Mutating a nanobody against a MORN repeat protein

The target is a MORN repeat protein from a Bacteroidota bacterium.

Target sequence, possibly one domain of the protein: MKKISIFIFFFAFNISVNAQTSSTSTSKTGCVVGDCIGMTGKYLFENGDKYNGEWVNGLRNGYGRYDYHTGEWYLGDFKNDTIAGQGNYRLLDGSWISGKWSNYILVAPGKETDPKYLNYKIPVMAKKSEVK

Starting nanobody, numbered sequentially: QVKLQESGGGLVQPGGSLRLSCASSVPLRRFVTMGWYRQAPGKQRELVAGIKISGRTKYADSVKGRFTISRDDAKNTVFLQMNSLTTEDTAVYYCNALQVTAGGLLDYWGQGTQVTVSS

A model of the two together, with the target as the first chain:
């Protein structure tokens, strides 16, 4: 913890909310939209990662999108906080690894760059008022 | 511990062929992509060829039609068949693999194998 200077910066940026926040796109962490316990919600992690999608018992479970702060992201099924089920993992070069996943391992490759996967929208982003 | 070991480099005349191998200490299905990079003295490392777990391949323009990447999952090995070699292909060739983890992408590198193309 004390070793990761980047994360120290993230937390420090949120203490000065007044007239001028000092810069970054820092935002409060935790569940920021909807319900991150048993419905749909958006969660911001302290390391800059984000999850927007379905939840069961406080765990990512069902359909969702996870954005890594390093730039890659995954859109698809989650099971108990893991990548599991059908999904699409976008690599840093903009290409895709798609198919059936089990605990972060691709067990059956599917179609890459399928336009259907690229155009899919997460429902919670379309219906914010129902999720609390 | 994941380890990648290259072999098959050596000295070859222009127009000749070599086949590089990269043996993995773990099953290849652990990786979403594998590939070959090369580095000539004083130059930056560059992608030569890549292969995804799906079998889909990608090549640098300078090697298209001459090089072929392939994988053998039963032998935990990725190959690079290099044909019609020129002196500009002289470099150390490195094997690379990418793994998806809970924390994001993690890459592994081999130690490299020298390929020298000279008359």
């Amino acid at each position: 913890m004390k070793k990761i200077s980047i994360f120290i910066f993230f937390f420090a940026f949120n203490i000065s909310v007044n007239a001028q926040t000092s810069s970054t796109s820092t935002s409060k962490t935790g569940c920021v939209v909807g319900d991150c316990i048993g419905m749909t919600g958006k969660y911001l992690f302290e390391n800059g990662d984000k999850y927007n999608g379905e939840w069961v018992n406080g765990l990512r479970n069902g359909y969702g999108r996870y954005d890594y702060h390093t730039g890659e992201w995954y859109l698809g099924d989650f099971k108990n906080d893991t990548i599991a089920g059908q999904g699409n993992y976008r690599l840093l070069d903009g290409s895709w690894i798609s198919g059936k996943w089990s605990n972060y391992i691709l067990v059956a490759p599917g179609k890459e760059t399928d336009p259907k996967y690229l155009n899919y929208k997460i429902p919670v982003m379309a219906k914010k008022s129902e999720v609390k | 511990q994941v380890k990648l070991q290259e072999s098959g480099g050596g000295l070859v005349q222009p127009g000749g062929s070599l086949r590089l191998s990269c043996a993995s200490s773990v099953p290849l299905r652990r990786f979403v992509t594998m590939g070959w990079y090369r580095q000539a003295p004083g130059k930056q490392r560059e992608l030569v060829a890549g292969i995804k777990i799906s079998g889909r391949t990608k090549y640098a323009d300078s090697v298209k039609g001459r090089f072929t990447i392939s994988r053998d999952d039963a032998k935990n090995t990725v190959f690079l068949q290099m044909n019609s070699l020129t002196t500009e292909d002289t470099a150390v060739y490195y094997c690379n693999a990418l793994q998806v983890t809970a924390g994001g992408l993690l890459d592994y590198w081999g130690q490299g194998t020298q390929v020298t193309v000279s008359s």

None of these binders has been made or tested, so every structure and binding effect is a prediction.

The first variant, L98E+Q99E+A102S, changes the CDR3 loop and is a far poorer predicted binder than the starting design, which remains the parent. Originally, Leu98 and Gln99 make no steady contact, while Ala102 rests against target Tyr104. The variant cannot be placed reliably on the target. Two adjacent negative charges might disturb the loop, though the mutations' effects cannot be separated.

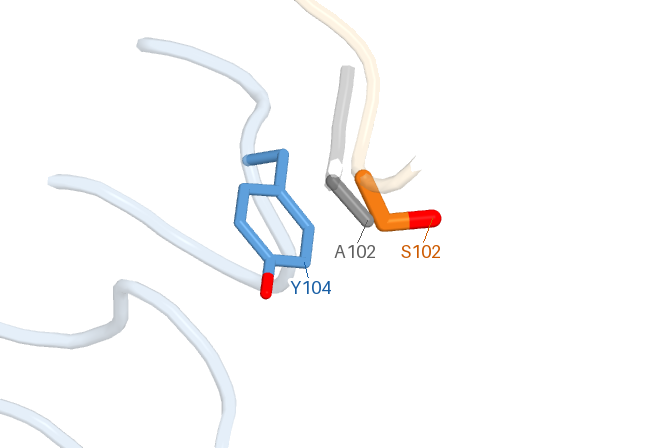
A102S laid onto the parent's pose near target Tyr104, with the old side chain gray, the new one orange and the target blue. Throughout, dashed lines are the polar contacts of just the one model drawn; the text counts only contacts that most of the models share.

With T33Y+V100I+A102N, predicted binding is far weaker. In the parent, Thr33 in CDR1 grazes target Leu91 and Ile97, and Val100 in CDR3 sits against the target's aromatic Tyr89, Trp101 and Tyr104. All three replacements are larger, so crowding is plausible, but there is no dependable pose to confirm it.

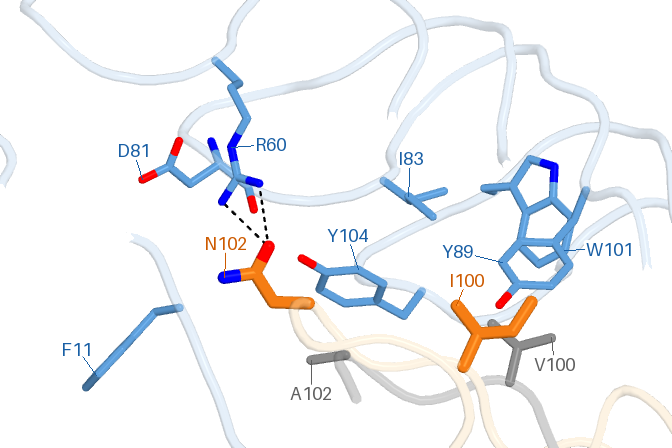
V100I and A102N, with target residues including Tyr89, Trp101 and Tyr104.

A102L alone ranks far worse. Alanine's methyl group lies against target Tyr104, and with leucine no convincing binding arrangement emerges. Leucine often suits an aromatic neighbor, so the likely problem is a lack of room for its branched side chain.

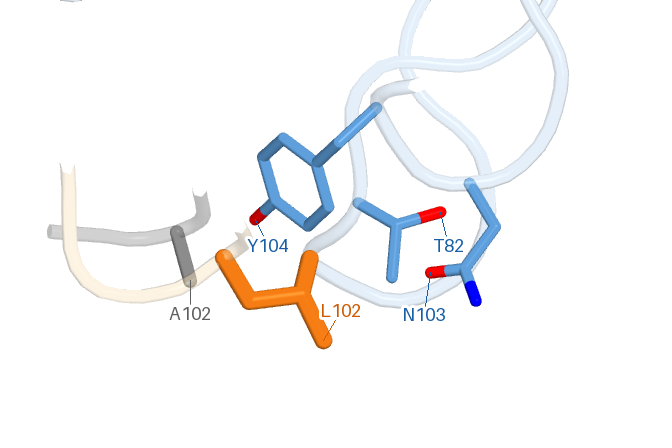
A102L laid onto the parent's pose, with target Thr82, Asn103 and Tyr104.

R29L+L98G+A102S comes out ahead in the prediction and becomes the parent. Ser102, only a little larger than alanine, keeps the contact with target Tyr104. Leu29 in CDR1 brushes target Ile105 and Leu106 as the arginine did, and Gly98, like the leucine before it, has no steady partner.

The contacts do not explain the gain. Binder Lys52 even loses its hydrogen bond to the backbone of target Trp96 and its salt bridge to Glu112, and binder Leu105 stops packing against target Glu72. Still, serine is evidently tolerated at 102, which casts suspicion on the glutamates in the first variant.

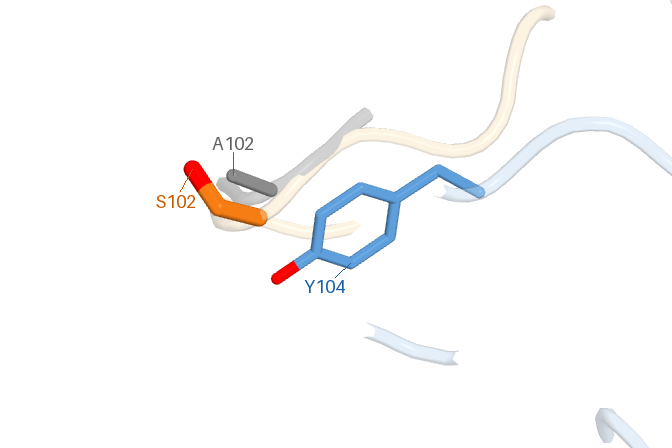
A102S beside target Tyr104.

V32P, in CDR1, ranks about the same, so the parent stays. Val32 touches target Ile97 and Trp101, whereas proline keeps only Ile97, and the nanobody shifts. In CDR2, Lys52 recovers its bonds to target Trp96 and Glu112, and Ile53 reaches target Pro109, but both leave Ile97. Binder Val100 also leaves target Tyr104. The gains and losses may simply cancel.

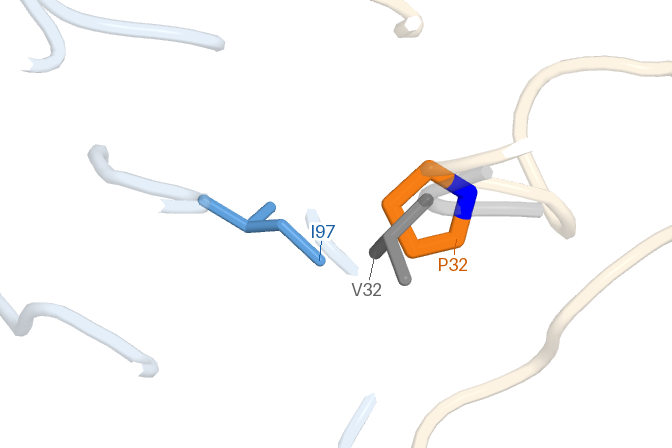
V32P near target Ile97, with the parent laid onto the new pose.

Predicted binding is far weaker for I53M+V100I+L105F, which has no trustworthy pose. The parent's Ile53 lies against target Ile97 and Leu106. Its Leu105, in CDR3, packs against target Leu91 and makes backbone hydrogen bonds to Glu72 and Tyr89. All three replacements remain hydrophobic, suggesting that this surface is also selective about shape.

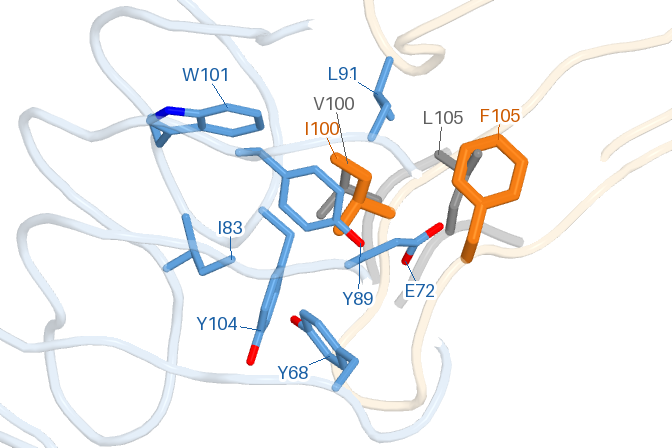
V100I and L105F laid onto the parent's pose, with target residues including Glu72, Tyr89, Leu91 and Trp101.

I53V+S54N+G103P is a poorer predicted binder. Val53 keeps the contacts with target Ile97 and Leu106. Asn54 skims target Glu112, as serine did, along with Trp96 and Ile97, and Pro103 stays at the fringe of target Tyr68. The clearest loss is the backbone hydrogen bond from binder Leu105 to target Glu72. Replacing flexible glycine with proline two residues away may bend CDR3 out of position.

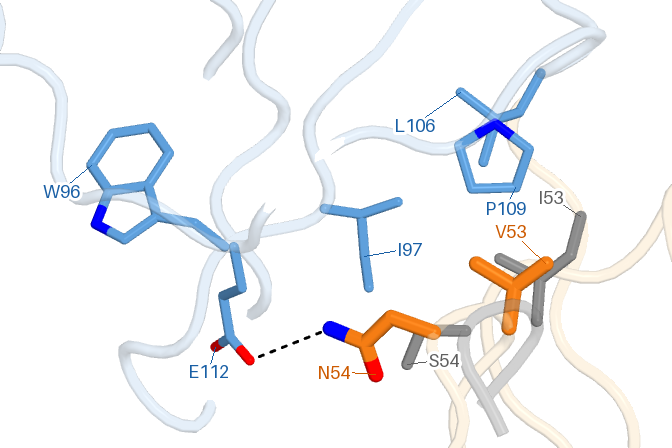
I53V and S54N, with target Trp96, Ile97, Leu106, Pro109 and Glu112.

R30Y+V32F+V100Y comes out far behind in the prediction. In the parent, Arg30 in CDR1 leans on target Ile105, and the two valines both meet target Trp101. The variant finds no reliable placement, perhaps because aromatic rings cannot fit where compact valines already lie against large target side chains.

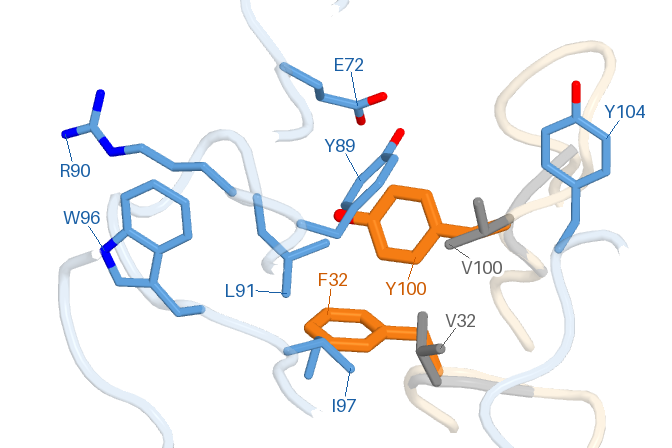
V100Y and V32F laid onto the parent's pose, with target residues including Tyr89, Leu91, Ile97 and Tyr104.

The variant V32I+S102P+L105F ranks worse. Ile32 adds target Tyr89 to valine's contacts, and Pro102 still meets target Tyr104. Phe105 packs against target Glu72, Tyr89 and Leu91, but lacks the backbone hydrogen bonds that leucine made to the first two. Extra packing may be a poor trade for those bonds, although the three mutations are judged only together.

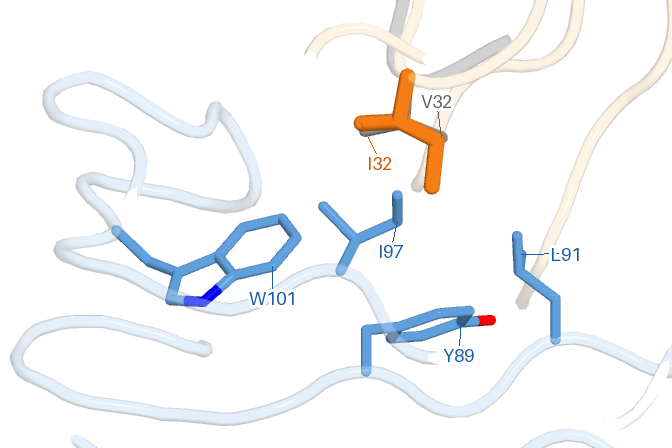
V32I among target Tyr89, Leu91, Ile97 and Trp101.

V32P+R56T+D107K is a better predicted binder, and all three mutations are carried forward. Pro32 again keeps target Ile97 and gives up Trp101. In CDR2, Thr56 replaces arginine's salt bridge to target Glu112 with a hydrogen bond and packing. Position 107 in CDR3 has no steady contact before or after.

Nearby, binder Thr33 settles against target Ile97 as Lys52 leaves it and regains its bond to the backbone of target Trp96. Binder Ile53 moves from target Ile97 and Leu106 to Pro109. Since V32P alone changes the ranking little, the gain probably needs R56T, D107K or both, possibly in concert with the proline.

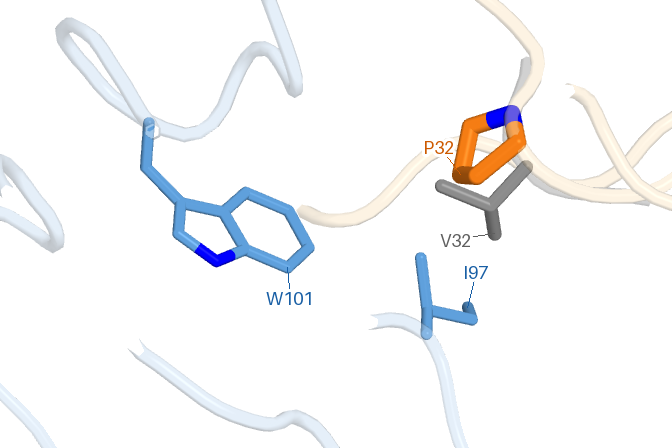
V32P with target Ile97 and Trp101.

Against this new parent, S54I+V100T+G103A ranks far worse. Its binding position is uncertain, but the parent's contacts suggest two problems. Isoleucine lacks the hydroxyl of Ser54, which now hydrogen-bonds to target Glu112. Threonine resembles Val100 in shape but would put a polar group against target Tyr89 and Trp101. The added methyl at 103, near target Tyr68, could also contribute.

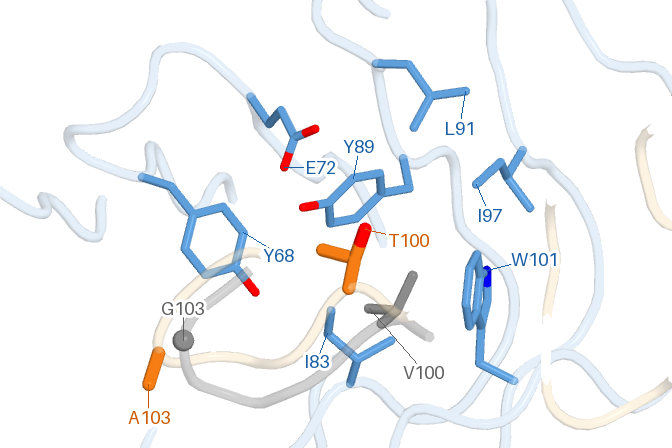
V100T and G103A laid onto the parent's pose, with target residues including Tyr68, Tyr89 and Trp101.

For L29F+S54R+K58A, predicted binding is far weaker. Arg54 trades serine's hydrogen bond to target Glu112 for one to the Gly110 backbone, and lies along the target from Pro109 to Glu112. Phe29 only grazes target Leu106. Meanwhile, alanine at 58 removes the salt bridge to target Asp93, and binder Lys52 loses its bond to target Trp96. These losses may outweigh the arginine's broader contact.

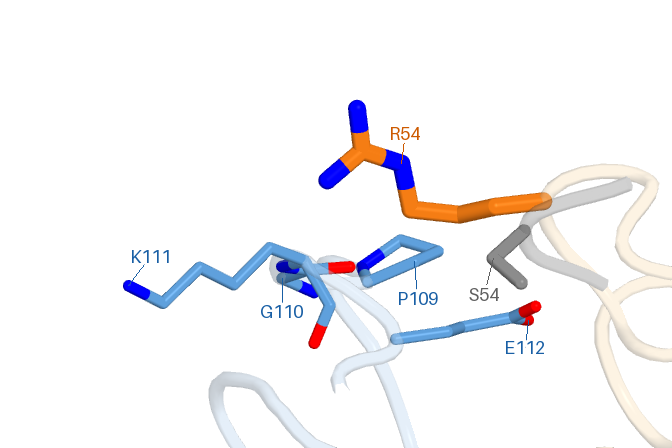
S54R with target Pro109, Gly110, Lys111 and Glu112, the parent laid onto the new pose.

L29Q+I53K+G103D is a far poorer predicted binder. In the parent, these positions lie by target Ile105 and Leu106, Pro109, and Tyr68, respectively. Such largely nonpolar neighbors would offer polar or charged groups little compensation for shedding water, although without a credible pose this remains a guess.

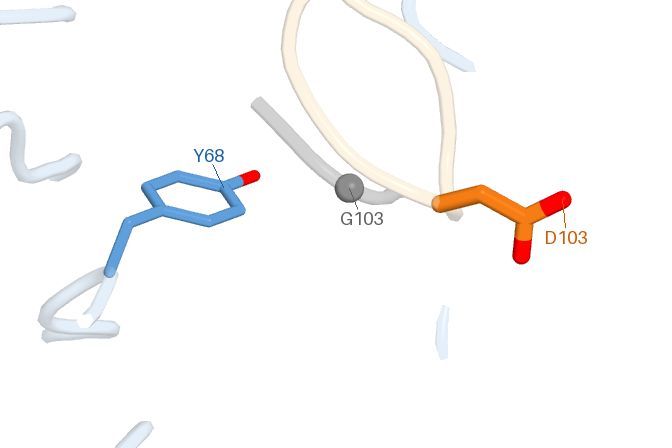
G103D laid onto the parent's pose near target Tyr68.

R30G+T33Y+T56L comes out far behind the parent in the prediction. Position 30 now has no steady contact as either residue. Tyr33 loses threonine's packing against target Ile97 and merely brushes Leu91, while Leu56 loses the hydrogen bond to target Glu112 and hardly reaches it. Both threonines seem to fit more closely than their larger replacements.

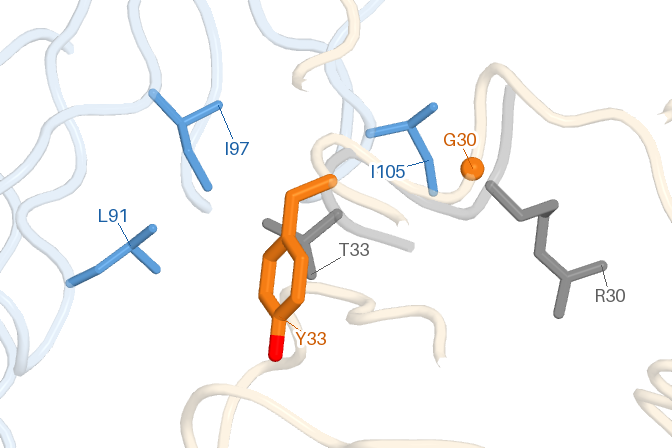
T33Y and R30G, with target Leu91, Ile97 and Ile105.

With I53S alone, predicted binding is stronger, and the mutation is kept. Isoleucine rests against target Pro109, whereas serine makes only glancing contact with Pro109 and Leu106, so direct contacts do not explain the improvement. A small polar residue may be more comfortable here now that the position no longer packs against target Ile97 and Leu106.

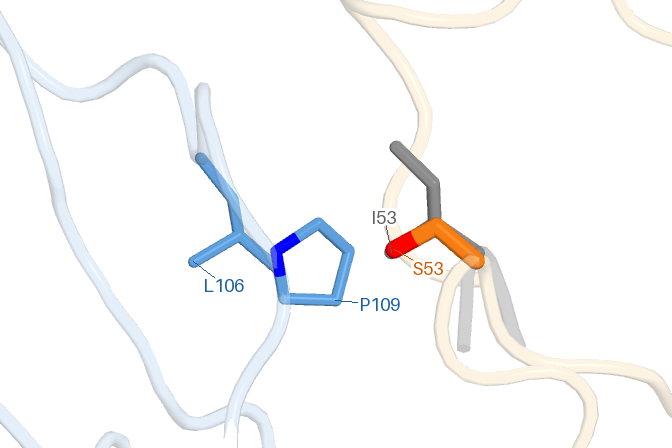
I53S near target Leu106 and Pro109.

The best design is therefore R29L+V32P+I53S+R56T+L98G+A102S+D107K. It ranks far better than the start, and its interface is predicted with confidence.

Final sequence: QVKLQESGGGLVQPGGSLRLSCASSVPLLRFPTMGWYRQAPGKQRELVAGIKSSGTTKYADSVKGRFTISRDDAKNTVFLQMNSLTTEDTAVYYCNAGQVTSGGLLKYWGQGTQVTVSS

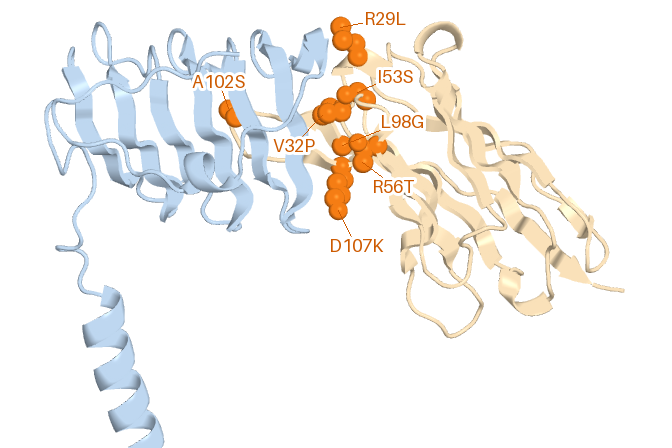
The final complex, with the target pale blue, the binder pale orange and the side chains that differ from the start as orange spheres.

The predictions favor compact side chains against the hydrophobic face of this target's strands. Binder Val100 meets target Tyr89 and Trp101, Pro32 and Thr33 cover target Ile97, and Leu29 now packs against target Ile105 and Val107. Binder Leu105 lies on target Leu91 while its backbone bonds to Glu72 and Tyr89, and the backbone of binder Thr101 bonds to target Tyr68. Two binder lysines add polar contacts: Lys52 with target Ser95 and the Trp96 backbone, and Lys58 with target Asp93.

Single mutations give the firmest lessons: the predictions favor a small residue at binder position 102, beside target Tyr104, and serine over isoleucine at 53 in the final setting. More tentatively, because the evidence comes from combined mutations, they disfavor replacing Val100 or Gly103, placing aromatic rings at 32, 33 or 105, adding acidic residues to CDR3, and giving up the Lys58 salt bridge or the Leu105 backbone bonds in return for more packing.